Mutating a nanobody against an HTH cro/C1-type domain-containing protein

Target: MKVINHIKEIREAKGIPQYAMADAVGVSRQTMTAIEKGKYNPSLELSLKIAEYFELPFEEIFYLEGKKK

Starting nanobody: QVQLVETGGGLVQAGGSLRLSCVASGGTSNILITGWFRQAPGKERDFVAGIQIRSGTTYYQDSVKGRFTISRDNAKNTVYLQMNSLKPEDTAVYYCKALVRDAYNPAILYNVWGRGTLVTVSS

Structure prediction before any mutation:
């Protein structure tokens, strides 16, 4: 199973530039780009900050792919 | 498949008001965020305002805050953009966009765009 995130899609739908989000959640632009491309998963703490920043339920941003049930 | 239709564009004098409507059809329960973008001649398409469909949380570009209000009527699958105190620089084609979760694969989000509606603000 793999964690999929919709951070880029949601950020763009809200009109937020990548650099502005990176600053708001406390990561470098390189880190934000890597997370958006799925290169690695954010930490639990960062994932919760992202959900808070977007004001969306965690499960609307992140989910496990490959689970059949 | 989700489809979006914009209405309400037209010609208006500076200082005037218009209300744009974006009516969604087809799979509308899968829409997460609906917003408005605009494209002035020779410019890129820019974000104007957005609304999260379930919560009603709204977002605005700084240049329109206090003048524009986005709202929703979920029973009619419609999102509105009330544009007040219009300026000539607001002249653009206004596009409705929806961020939609795929009905069969929740790993997939995609954008749906309307065809746009022209707003012209004369001085």
């Amino acid at each position: 199973m793999k964690v999929i995130n919709h951070i880029k899609e949601i950020r763009e739908a809200k009109g937020i530039p990548q650099y502005a989000m990176a600053d708001a959640v406390g990561v470098s632009r390189q880190t934000m780009t890597a997370i958006e491309k799925g290169k690695y998963n954010p930490s639990l703490e960062l994932s919760l900050k992202i959900a808070e920043y977007f004001e969306l339920p965690f499960e609307e941003i992140f989910y496990l792919e490959g689970k059949k049930k | 498949q989700v489809q979006l239709v914009e209405t309400g564009g037209g010609l208006v004098q500076a200082g005037g008001s218009l209300r744009l409507s974006c009516v969604a059809s087809g799979g509308t329960s899968n829409i997460l965020i609906t917003g408005w973008f605009r494209q002035a001649p020779g410019k890129e398409r820019d974000f104007v305002a957005g609304i999260q469909i379930r919560s009603g949380t709204t977002y605005y570009q700084d240049s329109v805050k206090g003048r524009f209000t986005i709202s929703r009527d979920n029973a009619k699958n419609t999102v509105y953009l009330q544009m007040n105190s219009l300026k000539p620089e607001d002249t653009a084609v206004y596009y409705c966009k929806a961020l939609v979760r795929d009905a069969y694969n929740p790993a997939i989000l995609y954008n749906v765009w309307g065809r746009g509606t022209l707003v012209t603000v004369s001085s």

The site combines a helical stretch of the target (E9, I10, A13, K14) with nearby H6, G15, L56, E60 and Y63. The nanobody meets it with all three CDRs and framework residue F47. Numbering runs sequentially along each chain, with no antibody scheme. Every structure and verdict on binding here is computed, and none is measured. Each round is compared with the reference, the best design so far.

Round 1. A107G removes a CDR3 methyl group that rests against the target's Y63. Predicted affinity is essentially unchanged, so the starting design remains the reference. Glycine only grazes target I4, H6 and Y63, suggesting that the methyl contributes little in this background.

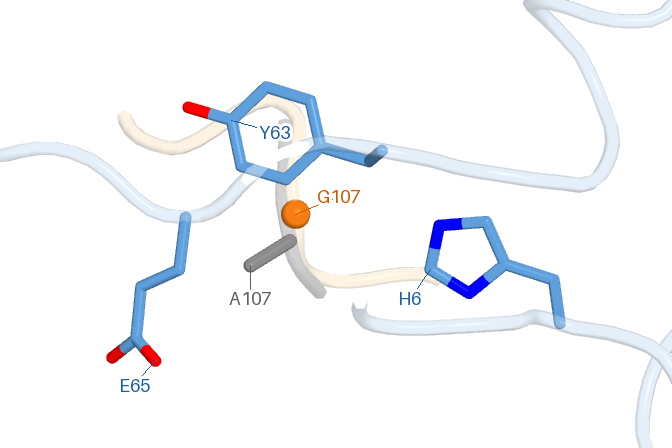
A107G near target H6, Y63 and E65, with the old side chain gray, the new one orange and target residues blue. The close-ups each come from a single predicted structure, whose polar contacts are dashed; the description keeps to bonds found in a majority of the models.

Round 2. Y59I replaces a CDR2 tyrosine that packs against and hydrogen-bonds to target K14, while L109N replaces a CDR3 leucine lying on target H6. The pair scores below the reference and is dropped. The model cannot place this variant reliably, and the two mutations' effects cannot be separated.

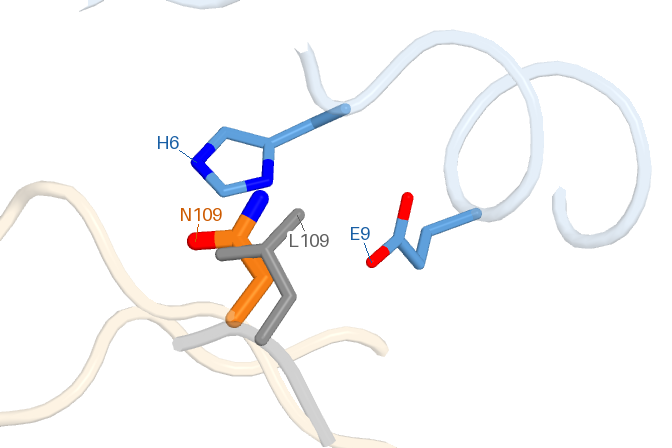
L109N beside target H6 and E9.

Round 3. L109Y puts an aromatic ring in place of that leucine on target H6. Predicted affinity increases sharply, and this becomes the reference. Tyrosine keeps the H6 packing and adds a hydrogen bond to the backbone of target E60, while binder A107 picks up target I4. The likely advantage is a side chain that both covers the histidine and reaches a backbone partner with its hydroxyl.

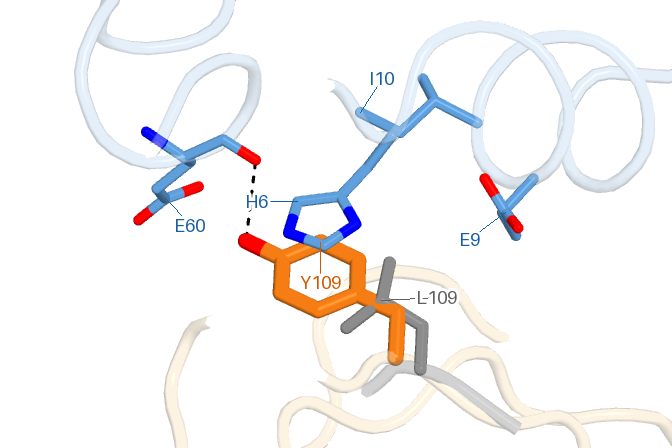
L109Y among target H6, E9, I10 and E60.

Round 4. P106R changes a CDR3 proline that touches target Y63 and makes a backbone hydrogen bond to H6. Alongside it, Y109F removes the hydroxyl bonded to target E60. The modelled interface deteriorates badly. Both new residues keep their packing, but both hydrogen bonds disappear, as does A107's contact with target I4. Binder R101 gains a bond to the E60 backbone, apparently too little to compensate.

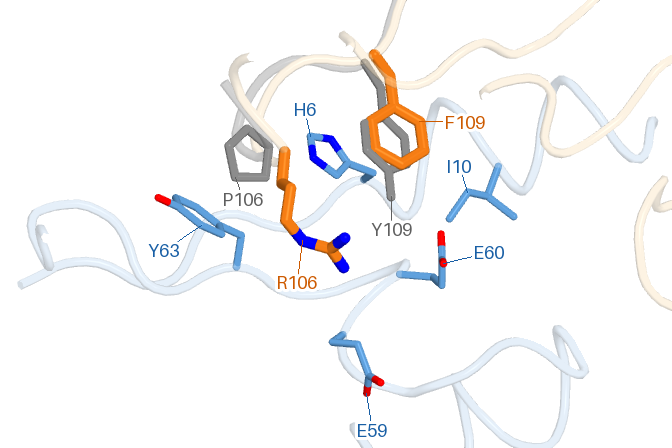
Y109F and P106R with target H6, I10, E59, E60 and Y63.

Round 5. A107S adds a hydroxyl to the alanine sitting against target I4 and Y63. This comes out behind in the prediction. Serine touches the same residues, so the contacts offer no clear explanation. Since glycine was tolerated earlier, a polar group on this greasy patch may cost more than an empty space.

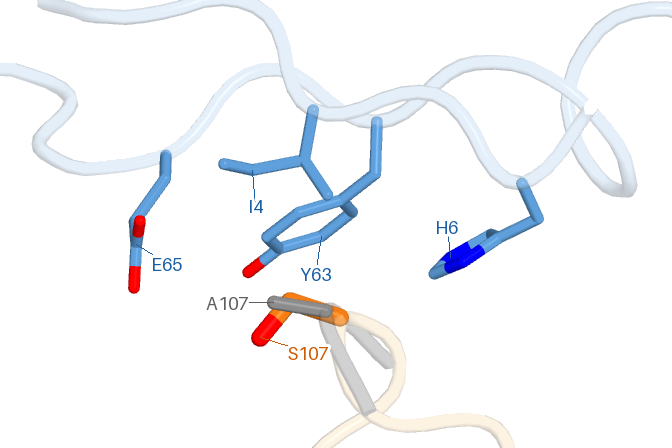
A107S near target I4, H6, Y63 and E65.

Round 6. P106R now appears alone, replacing the proline that contacts target H6 and Y63. It scores level with the reference and is not kept. Arginine preserves both interactions and adds a hydrogen bond to the backbone of target E59, without evident benefit. That points to the missing Y109 hydroxyl as the main problem in round 4.

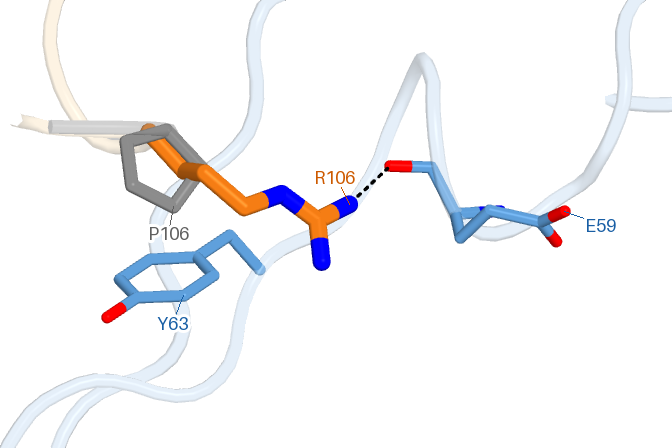
P106R beside target E59 and Y63.

Round 7. L99W enlarges a CDR3 leucine nestled against target E9, I10 and A13, and R101V shortens an arginine that only brushes E60. Predicted affinity decreases steeply. No dependable binding pose emerges. Tryptophan may crowd the helix, though the valine could also contribute.

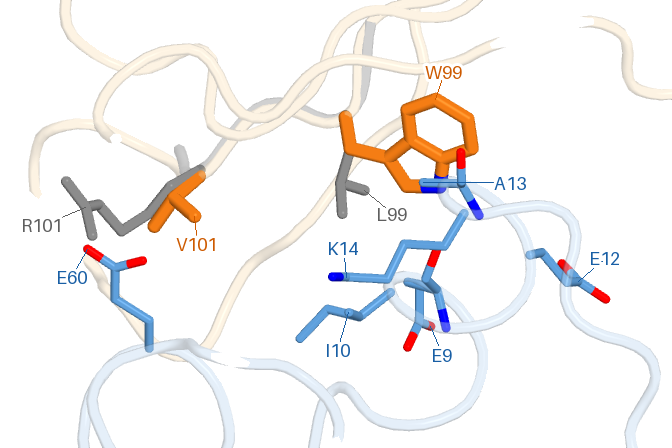
L99W and R101V, overlaid on the earlier design's pose, with target E9, I10, E12, A13, K14 and E60.

Round 8. L32I moves the branch point of a CDR1 side chain that lightly touches target E60. The prediction hardly shifts, and the reference stands. Isoleucine skims target L56 and E60, consistent with an edge position that accepts a residue of similar size and character.

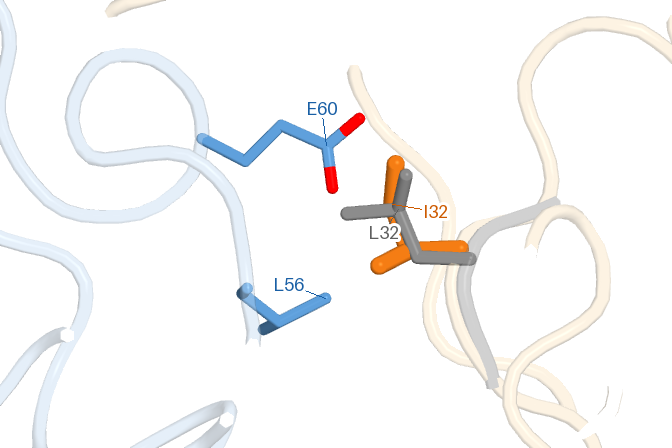
L32I next to target L56 and E60.

Round 9. L32R puts a positive charge at that light contact with target E60, and L99D puts a negative one on the leucine's patch of E9, I10 and A13. Together they score far below the reference, with no trustworthy pose. Aspartate would plausibly lose hydrophobic packing and repel E9, but either mutation could be responsible.

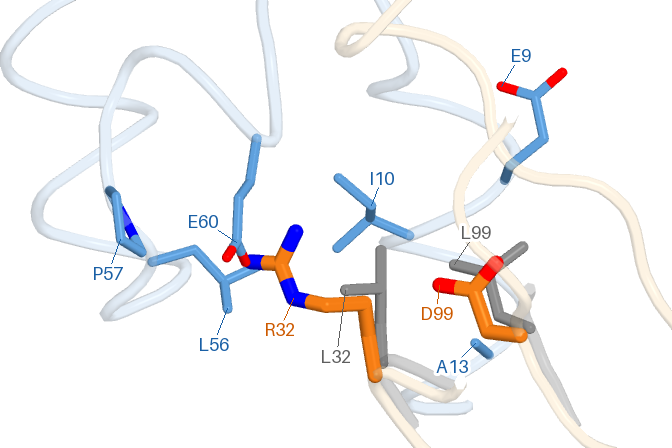
L99D and L32R, overlaid on the earlier design's pose, with target E9, I10, A13, L56, P57 and E60.

Round 10. Y109T swaps the tyrosine bridging target H6 and the E60 backbone for a smaller hydroxyl-bearing residue. The variant comes out far behind in the prediction, and its placement is uncertain. Threonine is probably too short to span the two partners, so a hydroxyl alone seems insufficient.

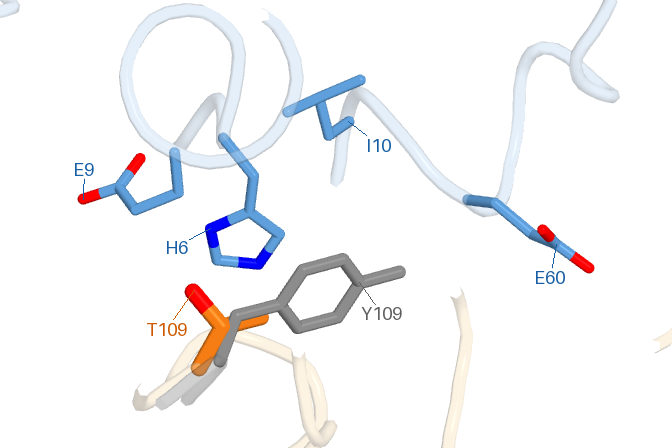
L109's successor tyrosine changed to threonine (Y109T), with target H6, E9, I10 and E60.

Round 11. L32Y introduces a ring where leucine just reaches target E60. Predicted affinity decreases greatly, and the model finds no convincing pose. Given the tolerance for isoleucine, extra bulk may crowd the interface or disturb CDR1, though the sparse contacts cannot settle this.

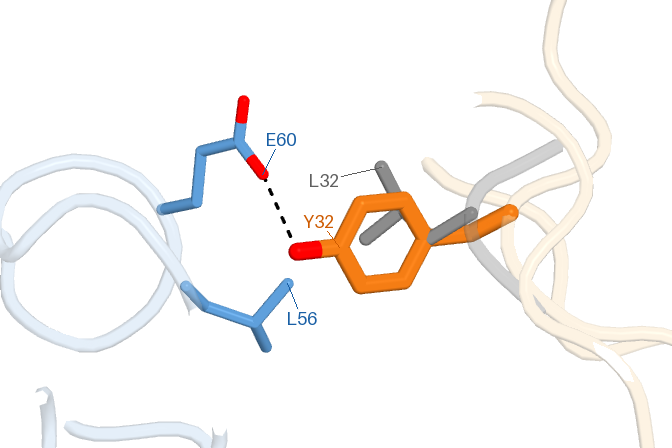
L32Y near target L56 and E60.

Round 12. R54H replaces the CDR2 arginine forming a salt bridge with target E60, and R101H replaces the arginine that grazes the same glutamate. The modelled interface deteriorates severely. H54 holds no stable contact, and H101 remains marginal. CDR3 also rearranges: P106 loses target H6 and Y63, which A107 and Y109 respectively take up, and A107 leaves I4. Losing the salt bridge is a plausible cause, since histidine is shorter and mostly neutral, but it is not isolated.

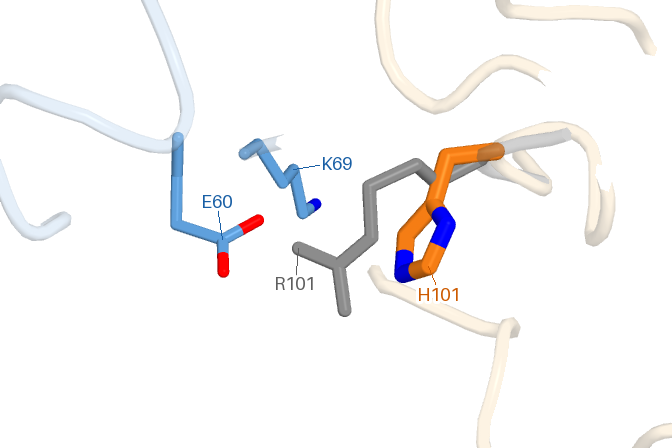
R101H with target E60 and K69.

Round 13. T57K lengthens a CDR2 residue that scarcely reaches target E55, while Y59T removes the ring and hydrogen bond at target K14. The pair scores above the reference and replaces it. K57 packs against E55 and forms a salt bridge, whereas T59 retains only a glancing contact with K14. The new charge pair may outweigh the lost tyrosine contacts, although neither mutation is tested alone.

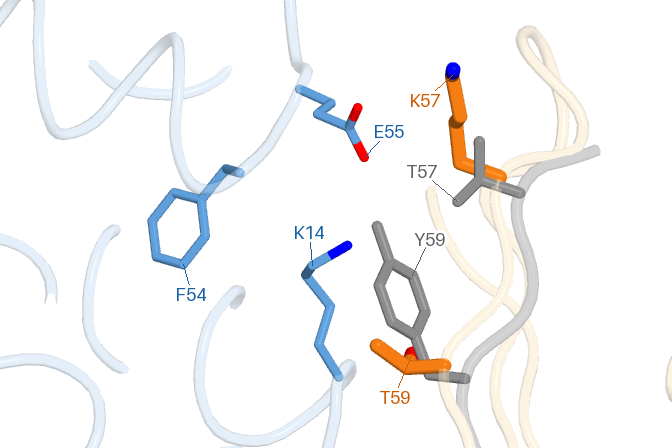
Y59T and T57K with target K14, F54 and E55.

Round 14. K97R changes a CDR3 lysine on the fringe of target E12 and A13, and N105L changes an asparagine with no consistent target contact. Predicted affinity decreases. R97 packs on A13 and L105 stays unengaged, while binder P106 loses its backbone hydrogen bond to target H6. A shift in the loop, from either mutation, could explain the decline.

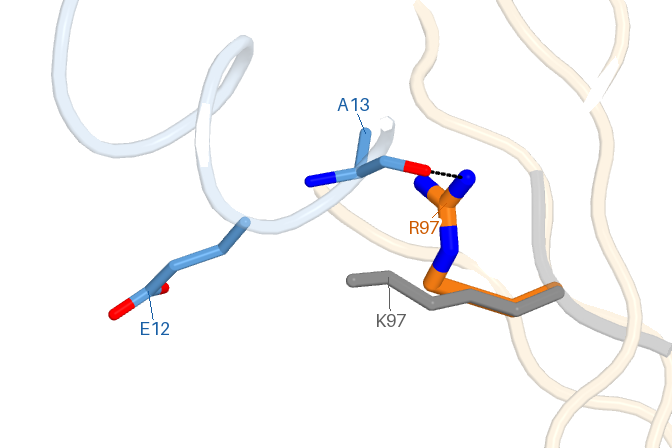
K97R beside target E12 and A13.

Round 15. L99Y alone replaces the leucine against target E9, I10 and A13. It comes out far behind in the prediction, without a reliable pose. Together with the tryptophan and aspartate variants, this suggests that the helix surface suits a compact, nonpolar side chain.

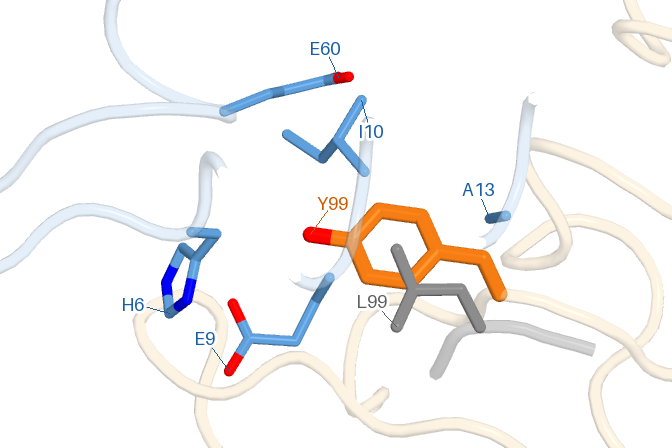
L99Y among target H6, E9, I10, A13 and E60.

Round 16. Y104V changes a CDR3 tyrosine with no lasting target contact, and Y109T again shortens the residue linking target H6 and E60. The result scores far below the reference. V104 makes no steady contact either, and T109 touches H6 but lacks the E60 backbone bond. Round 10 suggests that Y109T could account for this by itself.

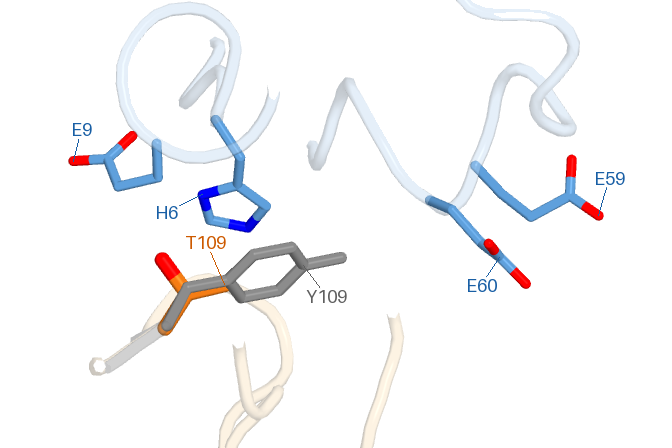
Y109T with target H6, E9, E59 and E60.

The best design overall comes from round 13 and carries T57K, Y59T and L109Y. It scores far above the start, with a confidently predicted interface.

Final nanobody: QVQLVETGGGLVQAGGSLRLSCVASGGTSNILITGWFRQAPGKERDFVAGIQIRSGKTTYQDSVKGRFTISRDNAKNTVYLQMNSLKPEDTAVYYCKALVRDAYNPAIYYNVWGRGTLVTVSS

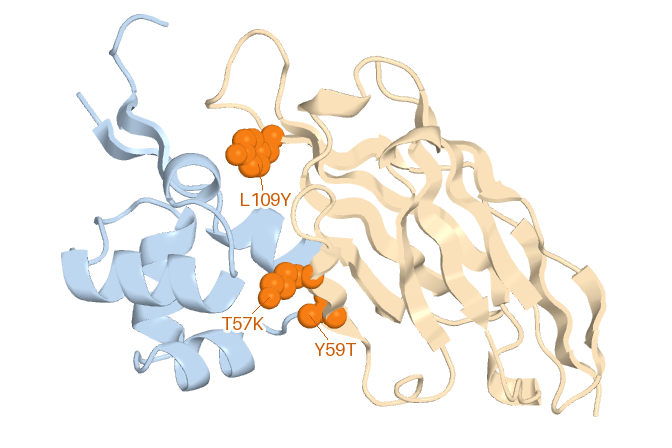
The final complex, with the target pale blue, the binder pale orange and side chains that differ from the start as orange spheres.

The predictions favor tyrosine at binder position 109, covering target H6 and hydrogen-bonding to the E60 backbone, and leucine at 99 against E9, I10 and A13. They also favor positive partners for the target's glutamates, R54 for E60 and K57 for E55, though this evidence comes from paired mutations.

Around these, binder I33 and F47 cover the target's A13 to G15 stretch, and Q52 packs on L56 while hydrogen-bonding to K14 and the E55 backbone. None of the three is varied here. Position 106 can be proline or arginine, both of which keep the backbone bond to target H6 when Y109 is present. The predictions argue against shortening Y109 or removing its hydroxyl, placing bulky rings at 32 or 99, and putting serine at 107. An acid at 99 also looks unfavorable, although it appears only in combination.